A surface made largely of glycine-rich loops poses an awkward chemical problem: a binder must cover exposed backbone and polar side chains while compensating for the water it displaces. Here such a site, on the NlpC/P60 domain of the probable endopeptidase p60 from Listeria grayi, was paired with an antibody Fv. All structures and binding changes were computed predictions, not observations.

Target sequence: SASFSALYAEAKKHLGKPYTWGARGPSTFDCSGFTSYVFNQVGLSLSGNSATQYANSTKISESQAQPGDLVFFNYGSGIAHVGIYIGGGQMIDAQDNGVSIDNIHGNGWGQYLVGFGRV

Starting antibody: VH: QVQLVQSGAEVKKPGASVKVSCKASGYTFTDHPIHWVRQAPGQGLEWIGYIDPEYDYTYYNQKFKNRVTMTRDTSTSTAYMELSRLRSEDTAVYYCARLLIDESTKVSALDIWGQGTTLTVSS VL: DIQMTQSPSSLSASVGDRVTITCKASQSVIKSGYNQLNWYQQKPGKAPKLLIYAASTLQSGVPSRFSGSGSGTDFTLTISPVQAEDFATYYCQQNYQYPWTFGAGTKLELK

Co-folded model of the target and the binder:
């Protein structure tokens, strides 16, 4: 849609930028800082860490997920990672190698995937 | 002791459904995903899918997507796998297994397995 | 899907021997420097038992005669020295990408 196009265009500007714990952009990001920054830049409100973003989102099944939804991951002690779903089983996210495009069911991510949320 | 105890053997006709249970004990059930894996007689291992019992999230091998449903009951610490429209090639031992995640390195493995549930599908 | 090719399909050994089993993934299984590759042992009529995870990390309670090595696409399980209780079938498994896939297995038999 038009709103996803703007969101994704904003997200792509940051590809390759470094990951820094607690960072909220625009120079470096953590996972939730990246999603918050990108949403804010296109006029959408999103705040909090990844767990807060999950708690405050409308829960969406994977079959109903659309580009622009958030995708969430649990490393064992609760939600700890979030990305922006871009369709086709892919997300754009800030992770330890920087902002990148990742396969949500591959690239070592699938075992941690726990849900989708709509802002 | 950490263990997964599965329901007993099943004999079914083609077209029927089966629901296998997997009861966890000795650990906090909602802290670990449960994976399901099957093994046909004399064959190797085939991954079916998983459920995260905390978030009620499931993901299935596309081979089974239209025929498998995984659920859980957190009050009884029990995971379930239901397979429908059974065929003779579904004859196998079905295992549940717990996923252990090392949070610091983000690696994982199936560290505790149920004893297996034998399903025989024959006319 | 990632194909896991194990070799050999079977081998014979005597107690005391050194045995190597290989596993090749059709693509790299590394995430953040860690190999998403596990090894399991299965005895007849029993569930698989985890031996090694992350290619080379020994699971708690598994004897040190088991070791794993390799990286990326090429992995090896080594048993040295082989003991009587080690005669079983061994499977490698990748957990990098769904569907998770296992090798076809290597049956270790008493010579």
């Amino acid at each position: 849609s038009a709103s996803f196009s703007a969101l994704y265009a904003e997200a792509k500007k940051h590809l390759g930028k470094p990951y820094t714990w607690g960072a909220r952009g625009p120079s470096t990001f953590d996972c939730s800082g990246f999603t918050s920054y990108v949403f804010n830049q296109v006029g959408l409100s999103l705040s909090g860490n990844s767990a807060t973003q999950y708690a405050n989102s409308t829960k969406i099944s994977e079959s109903q997920a659309q580009p622009g939804d958030l995708v969430f991951f649990n490393y064992g002690s609760g939600i700890a990672h979030v990305g922006i779903y871009i369709g086709g089983g892919q997300m754009i996210d800030a992770q330890d190698n920087g902002v990148s495009i990742d396969n949500i069911h591959g690239n070592g991510w699938g075992q941690y995937l726990v849900g989708f949320g709509r802002v | 002791q950490v263990q997964l105890v599965q329901s007993g053997a099943e004999v079914k006709k083609p077209g029927a459904s089966v629901k296998v249970s997997c009861k966890a004990s000795g650990y906090t059930f909602t802290d670990h995903p449960i994976h399901w894996v099957r093994q046909a007689p004399g064959q190797g291992l085939e991954w079916i899918g998983y459920i995260d019992p905390e978030y009620d999230y499931t993901y299935y091998n596309q081979k089974f997507k239209n025929r498998v449903t995984m659920t859980r009951d957190t009050s009884t610490s029990t995971a379930y796998m239901e397979l429908s429209r059974l065929r003779s090639e579904d004859t196998a031992v079905y295992y549940c297994a717990r996923l252990l995640i090392d949070e610091s390195t983000k690696v994982s493995a199936l560290d505790i397995w149920g004893q297996g549930t034998t399903l025989t599908v024959s006319s | 899907d990632i194909q896991m090719t194990q070799s050999p399909s079977s081998l014979s050994a005597s107690v005391g021997d050194r045995v190597t089993i290989t596993c090749k993934a059709s693509q790299s299984v590394i995430k953040s420097g860690y190999n998403q590759l596990n090894w399991y042992q299965q005895k007849p009529g029993k569930a698989p038992k985890l031996l090694i995870y992350a290619a080379s990390t020994l699971q708690s309670g598994v004897p040190s005669r088991f070791s794993g090595s390799g990286s990326g696409t090429d992995f090896t399980l080594t048993i040295s020295p082989v003991q009587a209780e080690d005669f079983a079938t061994y499977y490698c498994q990748q957990n990098y990408q769904y569907p998770w896939t296992f090798g076809a297995g290597t049956k270790l038999e008493l010579k």

The prefixes H: and L: mark heavy- and light-chain residues, numbered sequentially along each chain, and unprefixed residues belong to the target. Each variant was made from and compared with the reference, the best design so far, initially the starting antibody.

Probably, H:tyrosine 57 to glutamate, H:valine 107 to threonine and L:tryptophan 100 to phenylalanine left the modelled antibody binding about as tightly. H:Tyr57 had hydrogen-bonded to Glu62 and covered Leu113 to Gly115, whereas glutamate brought a like charge near Glu62. L:Phe100 only grazed Gln111. A new backbone hydrogen bond from H:Thr107 to Tyr112 may have compensated. The reference stayed unchanged.

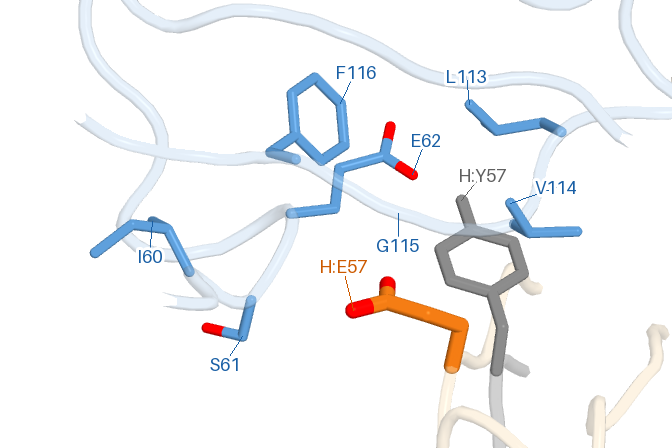
H:tyrosine 57 to glutamate near Glu62 and Gly115, with the old side chain gray, the new one orange and target residues blue. Throughout, dashed lines are the polar contacts of just the one model drawn; the text follows the consensus of the predictions, so the two can differ.

Given H:tyrosine 55 to leucine, H:glutamate 103 to threonine and L:serine 32 to tyrosine, the antibody was predicted to bind far worse. H:Tyr55 had lain against Tyr54, Asn74, Ile79 and Val114, while H:Glu103 had hydrogen-bonded to Ser77 and L:Ser32 to Asp96. The variant could not be placed reliably, so its contacts remained unknown.

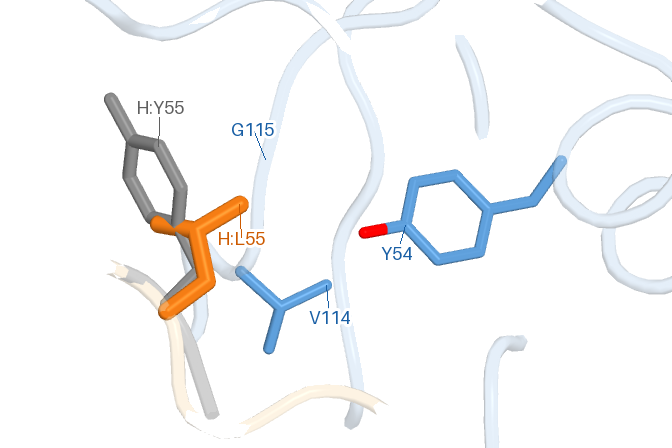
H:tyrosine 55 to leucine near Tyr54 and Val114, with the old binder overlaid on the new pose.

For L:tyrosine 98 to histidine, the predicted verdict was strongly favorable. In the third light-chain loop, histidine preserved the contacts with His105 and Gly110, gave up a hydrogen bond to the Gln111 backbone and added one to His105. Its compact ring, able to donate or accept hydrogen bonds, plausibly suited this polar spot better. This variant became the reference.

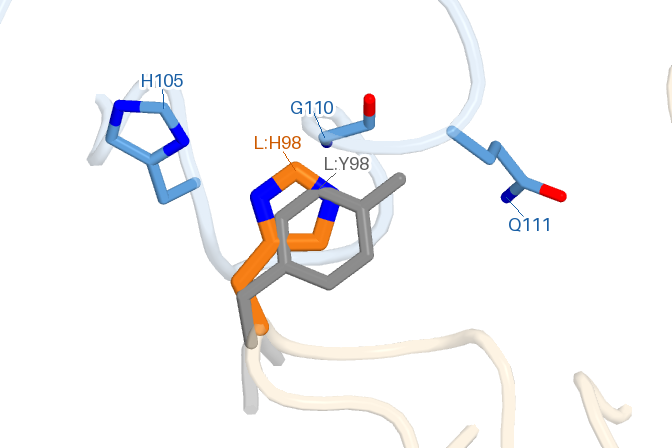
L:tyrosine 98 to histidine beside His105, Gly110 and Gln111.

Probably, H:aspartate 52 to tyrosine and H:tyrosine 57 to leucine, both in the second heavy-chain loop, left modelled binding far weaker. H:Tyr52 stayed against Val114 and gained a hydrogen bond to Asn74, but H:Leu57 could not bond to Glu62 and no longer reached Gly115 or Phe116.

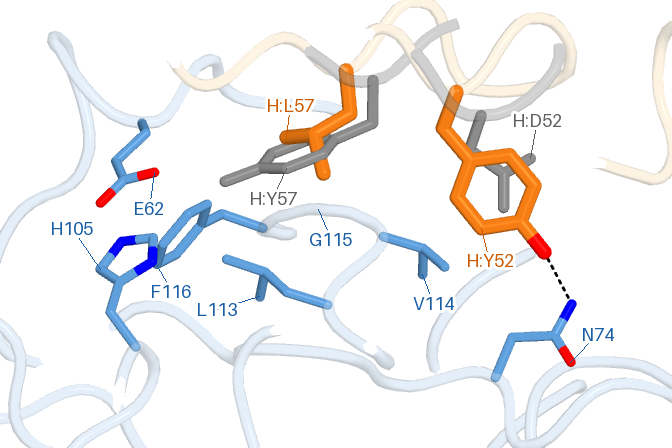
H:aspartate 52 to tyrosine and H:tyrosine 57 to leucine near Glu62, Asn74 and Val114.

With H:aspartate 52 to methionine, H:isoleucine 101 to tyrosine and L:asparagine 95 to serine, the antibody was expected to bind far worse. Both heavy-chain positions kept their partners, while the shorter L:Ser95 lost a hydrogen bond to Gln111. That loss, or extra bulk against Tyr75 and Tyr112, may have been responsible.

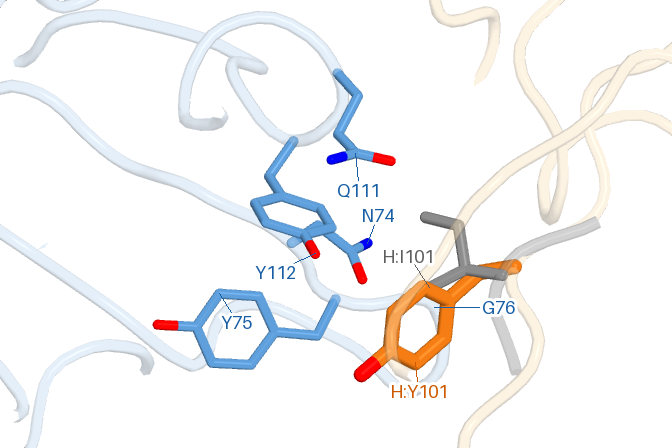
H:isoleucine 101 to tyrosine beside Tyr75, Gly76 and Tyr112.

For H:tyrosine 57 to glutamine, the computed verdict was unfavorable. Glutamine retained the hydrogen bond to Glu62 but lost contact with Gly115 and Phe116. This suggested that the ring's coverage of the strand mattered, although glutamate had been tolerated here alongside other replacements.

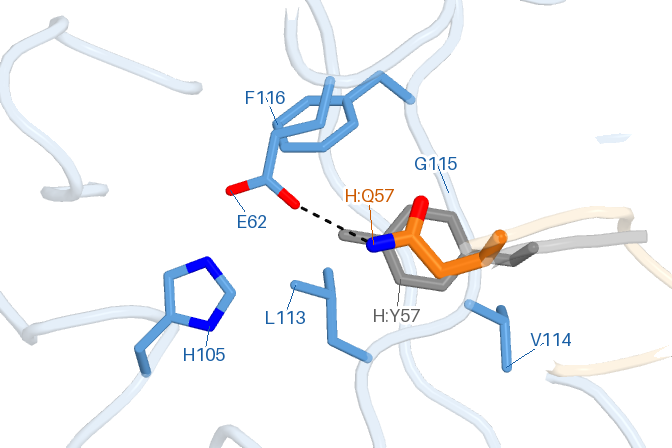
H:tyrosine 57 to glutamine near Glu62, Gly115 and Phe116.

Probably, H:isoleucine 34 to threonine, H:glutamate 103 to serine and L:glutamine 36 to phenylalanine left the modelled antibody binding less tightly. H:Thr34, like its predecessor, made no lasting target contact. H:Ser103 lost the hydrogen bond to Ser77, and L:Phe36 exchanged one to Gln111 for packing against Gly108 and Gln111.

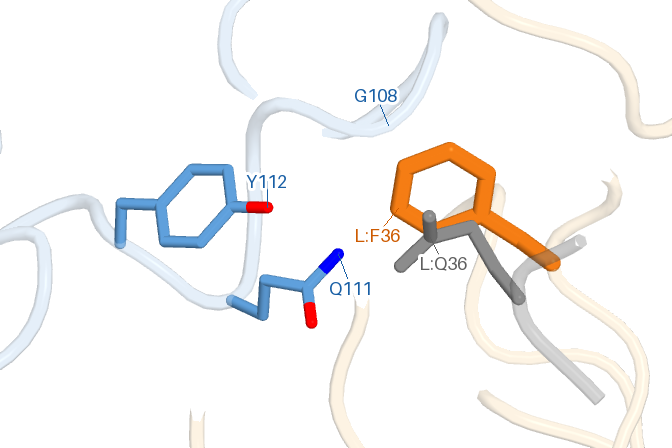
L:glutamine 36 to phenylalanine beside Gly108 and Gln111.

Given H:isoleucine 101 to tyrosine, L:glutamine 36 to phenylalanine and L:histidine 98 to arginine, the antibody was predicted to bind far worse. L:Arg98 kept histidine's contacts and added a salt bridge to Glu62, but H:Tyr101 lost Gly76 and L:Phe36 again forfeited the Gln111 hydrogen bond. Richer contacts at one position thus did not ensure a better design.

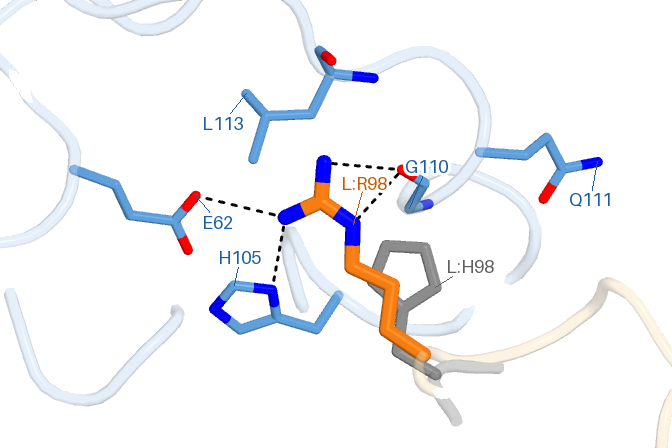
L:histidine 98 to arginine near Glu62, His105 and Leu113.

For H:valine 107 to threonine, L:serine 32 to asparagine and L:glutamine 36 to leucine, the predicted verdict was slightly favorable. Where serine had only brushed Asp96, the longer L:Asn32 hydrogen-bonded to Asn97. L:Leu36 replaced a hydrogen bond to Gln111 with packing, and H:Thr107 remained peripheral. No replacement could be credited alone, and all three entered the reference.

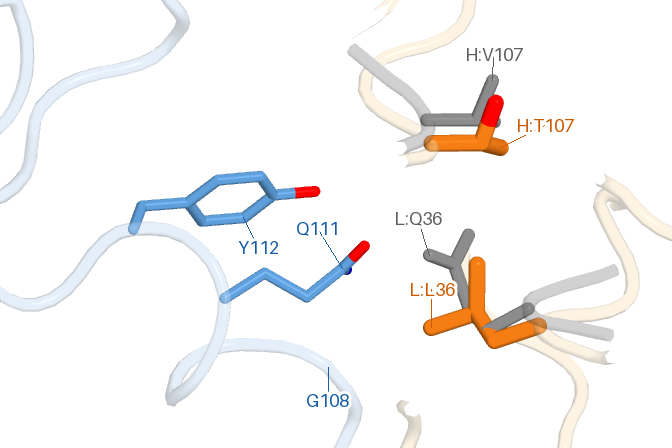
L:glutamine 36 to leucine and H:valine 107 to threonine near Gln111 and Tyr112.

Probably, H:tyrosine 50 to phenylalanine and H:lysine 106 to methionine left computed binding weaker. Each roughly preserved shape while removing a polar group: the hydroxyl that bonded to the Leu113 backbone, and the charge that paired with Asp96. H:Met106 still lay against Tyr75 and Tyr112, which pointed to the polar losses as a likely cause.

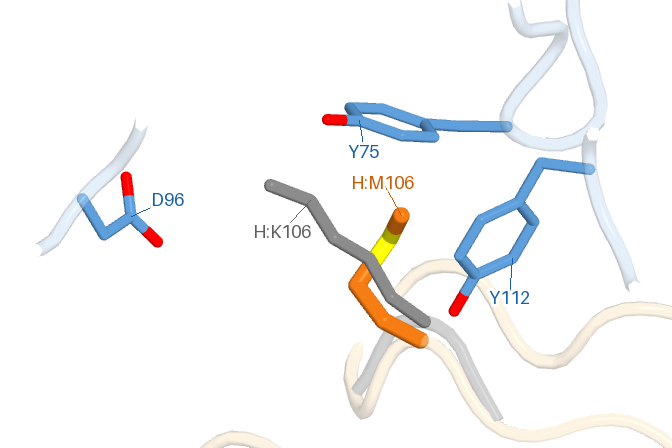
H:lysine 106 to methionine beside Tyr75, Asp96 and Tyr112.

With H:glutamate 103 to proline, L:asparagine 32 to histidine and L:leucine 36 to phenylalanine, the antibody was expected to bind far worse. L:His32 added a hydrogen bond to Gln95, and L:Phe36 stayed against Gln111. Proline, however, lost Gly76 and Ser77, and its rigidity may have strained the third heavy-chain loop.

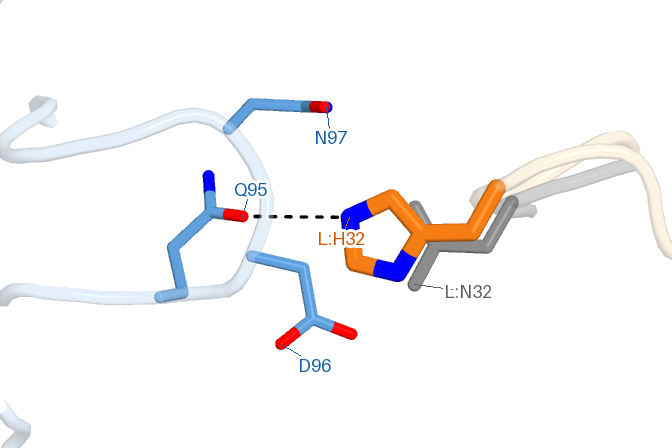
L:asparagine 32 to histidine beside Gln95, Asp96 and Asn97.

For H:isoleucine 101 to phenylalanine and L:glutamine 97 to arginine, the computed verdict was strongly unfavorable. H:Phe101 kept Tyr75 and traded Gly76 for Tyr112, while L:Arg97 still met Gly106. These modest shifts did not explain so large a decline.

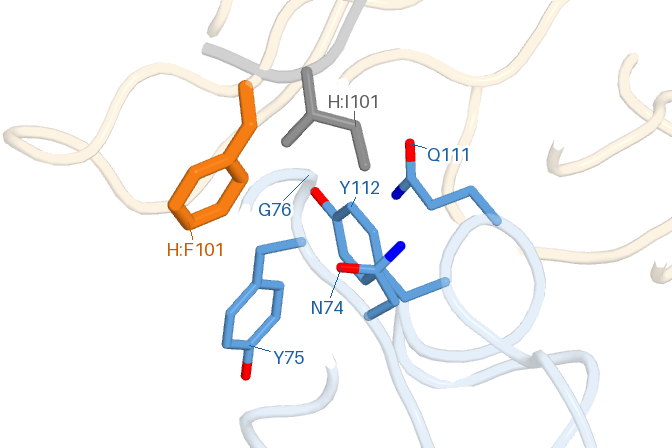
H:isoleucine 101 to phenylalanine near Tyr75, Gly76 and Tyr112.

Probably, H:aspartate 52 to alanine and L:tryptophan 100 to phenylalanine left the modelled antibody binding slightly more tightly. The smaller side chains kept their respective partners, Val114 and Gln111, while H:Tyr55 switched its hydrogen bond from the Ile79 backbone to Asn74. Alanine may have removed a charge beside nonpolar Val114 without the bulk of tyrosine or methionine. Both replacements, their contributions unresolved, joined the reference.

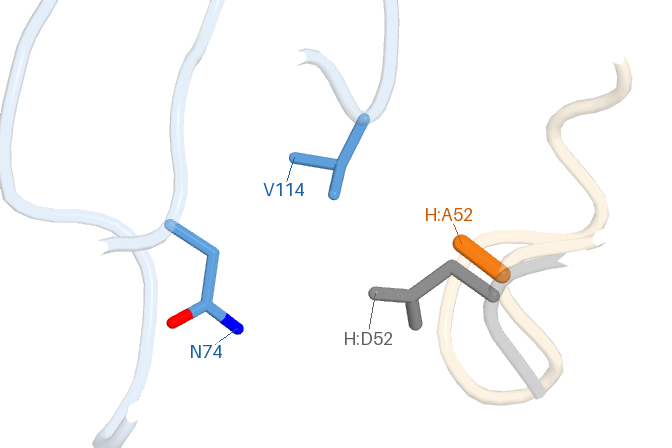
H:aspartate 52 to alanine beside Asn74 and Val114.

Given H:tyrosine 57 to leucine and H:isoleucine 101 to histidine, the antibody was predicted to bind far worse. H:Tyr57 had engaged Glu62 and Leu113 to Phe116, and H:Ile101 had rested against Tyr75, Gly76 and Tyr112. No dependable arrangement of the complex emerged to show what survived.

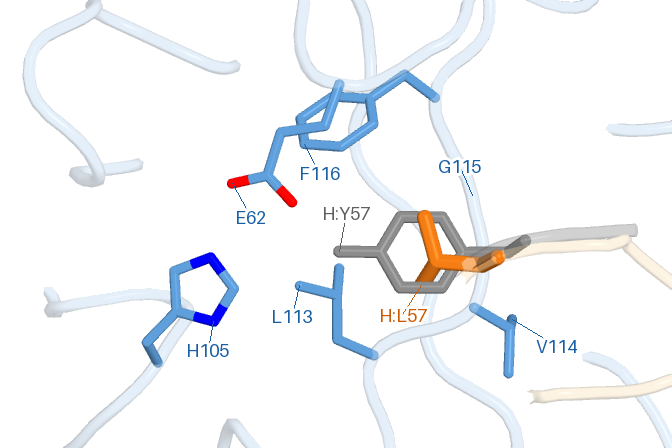
H:tyrosine 57 to leucine near Glu62, Val114 and Phe116.

For H:tyrosine 55 to asparagine, L:lysine 31 to tyrosine and L:glutamine 97 to glutamate, the predicted verdict was unfavorable. H:Asn55 met only Lys59, abandoning the ring's contacts with Tyr54, Ile79 and Val114. L:Tyr31 still lay along Gly108 and Trp109 but lost a hydrogen bond to the Asn107 backbone, and L:Glu97 scarcely reached Gly106.

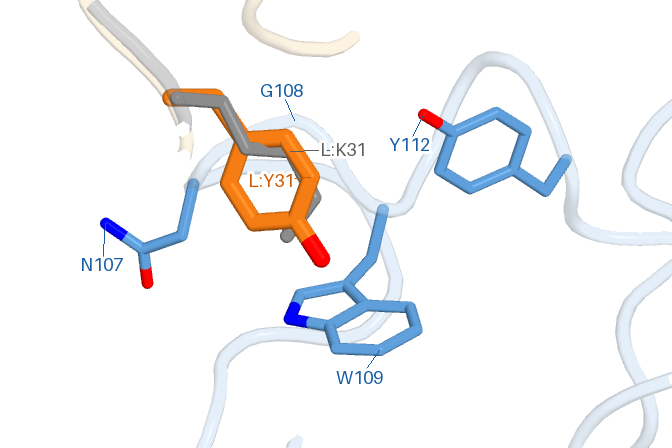
L:lysine 31 to tyrosine beside Asn107, Gly108 and Trp109.

Probably, H:serine 108 to threonine and L:leucine 36 to tyrosine left computed binding far weaker. Both larger side chains made fuller contact with Gln111, but H:Lys106 lost its packing against Tyr75 and Tyr112. Crowding around Gln111 may have displaced useful neighbors.

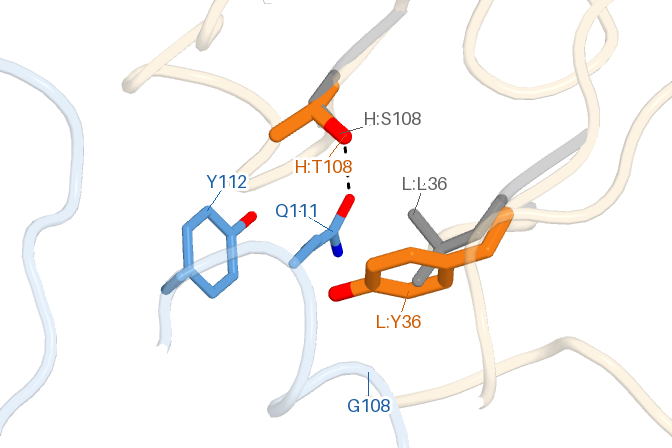
H:serine 108 to threonine and L:leucine 36 to tyrosine near Gln111 and Tyr112.

With L:asparagine 32 to serine, L:leucine 36 to glutamine and L:histidine 98 to tyrosine, the antibody was expected to bind worse. These reversions restored the L:Gln36 hydrogen bond to Gln111 but removed those from L:Asn32 to Asp96, its partner by then, and from the L:His98 side chain to His105. The result agreed with the earlier gains.

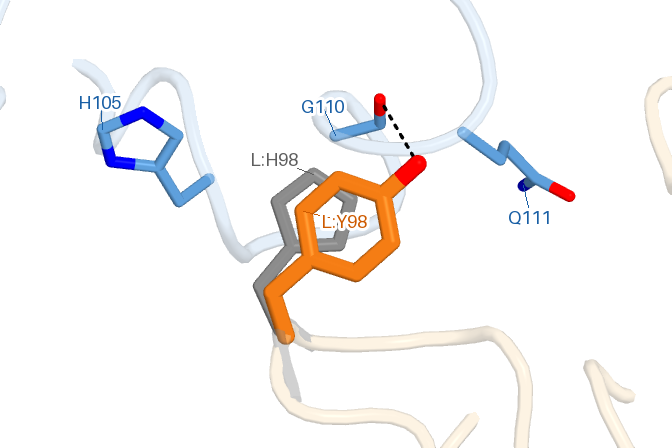
L:histidine 98 to tyrosine beside His105 and Gly110.

For L:glutamine 97 to tyrosine, L:histidine 98 to proline and L:phenylalanine 100 to glutamine, the computed verdict was unfavorable. L:Tyr97 gained a hydrogen bond to Asn103, but proline, lacking both a backbone NH and a polar side chain, lost those to His105 and Gly110. L:Gln100 only skimmed Gln111.

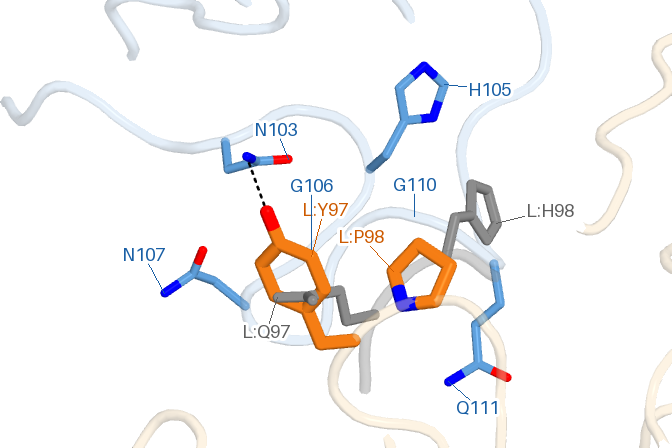
L:histidine 98 to proline and L:glutamine 97 to tyrosine near Asn103, His105 and Gly110.

The best design overall carried H:Ala52, H:Thr107, L:Asn32, L:Leu36, L:His98 and L:Phe100. It was predicted to bind far better than the starting antibody, through a confidently modelled interface.

Final antibody: VH: QVQLVQSGAEVKKPGASVKVSCKASGYTFTDHPIHWVRQAPGQGLEWIGYIAPEYDYTYYNQKFKNRVTMTRDTSTSTAYMELSRLRSEDTAVYYCARLLIDESTKTSALDIWGQGTTLTVSS VL: DIQMTQSPSSLSASVGDRVTITCKASQSVIKNGYNLLNWYQQKPGKAPKLLIYAASTLQSGVPSRFSGSGSGTDFTLTISPVQAEDFATYYCQQNYQHPFTFGAGTKLELK

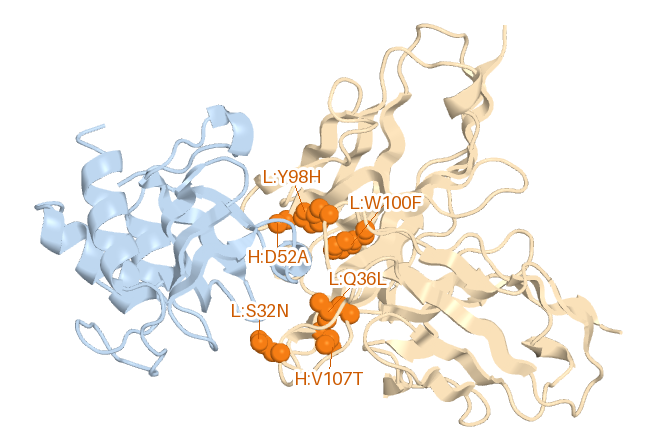
The whole final complex, with the target pale blue, the binder pale orange and side chains that differ from the start as orange spheres.

The predictions most clearly favored the small polar ring of L:His98 against His105 and Gly110, the only improvement traced to a single replacement. They also favored the hydrogen-bonding aromatics H:Tyr55 and H:Tyr57 around the Val114 strand, the aliphatic H:Ile101 beside Tyr75, and the polar groups of H:Tyr50, H:Glu103 and H:Lys106. Weaker evidence supported the small H:Ala52, the amide of L:Asn32, and the nonpolar L:Leu36 and L:Phe100 near Gln111. Aromatic rings in place of H:Ile101 or L:Leu36 always accompanied weaker predicted binding, although none was tested alone. The changes to avoid were therefore added bulk at those positions and the removal of groups that bonded to His105, Ser77 or the target's exposed backbone.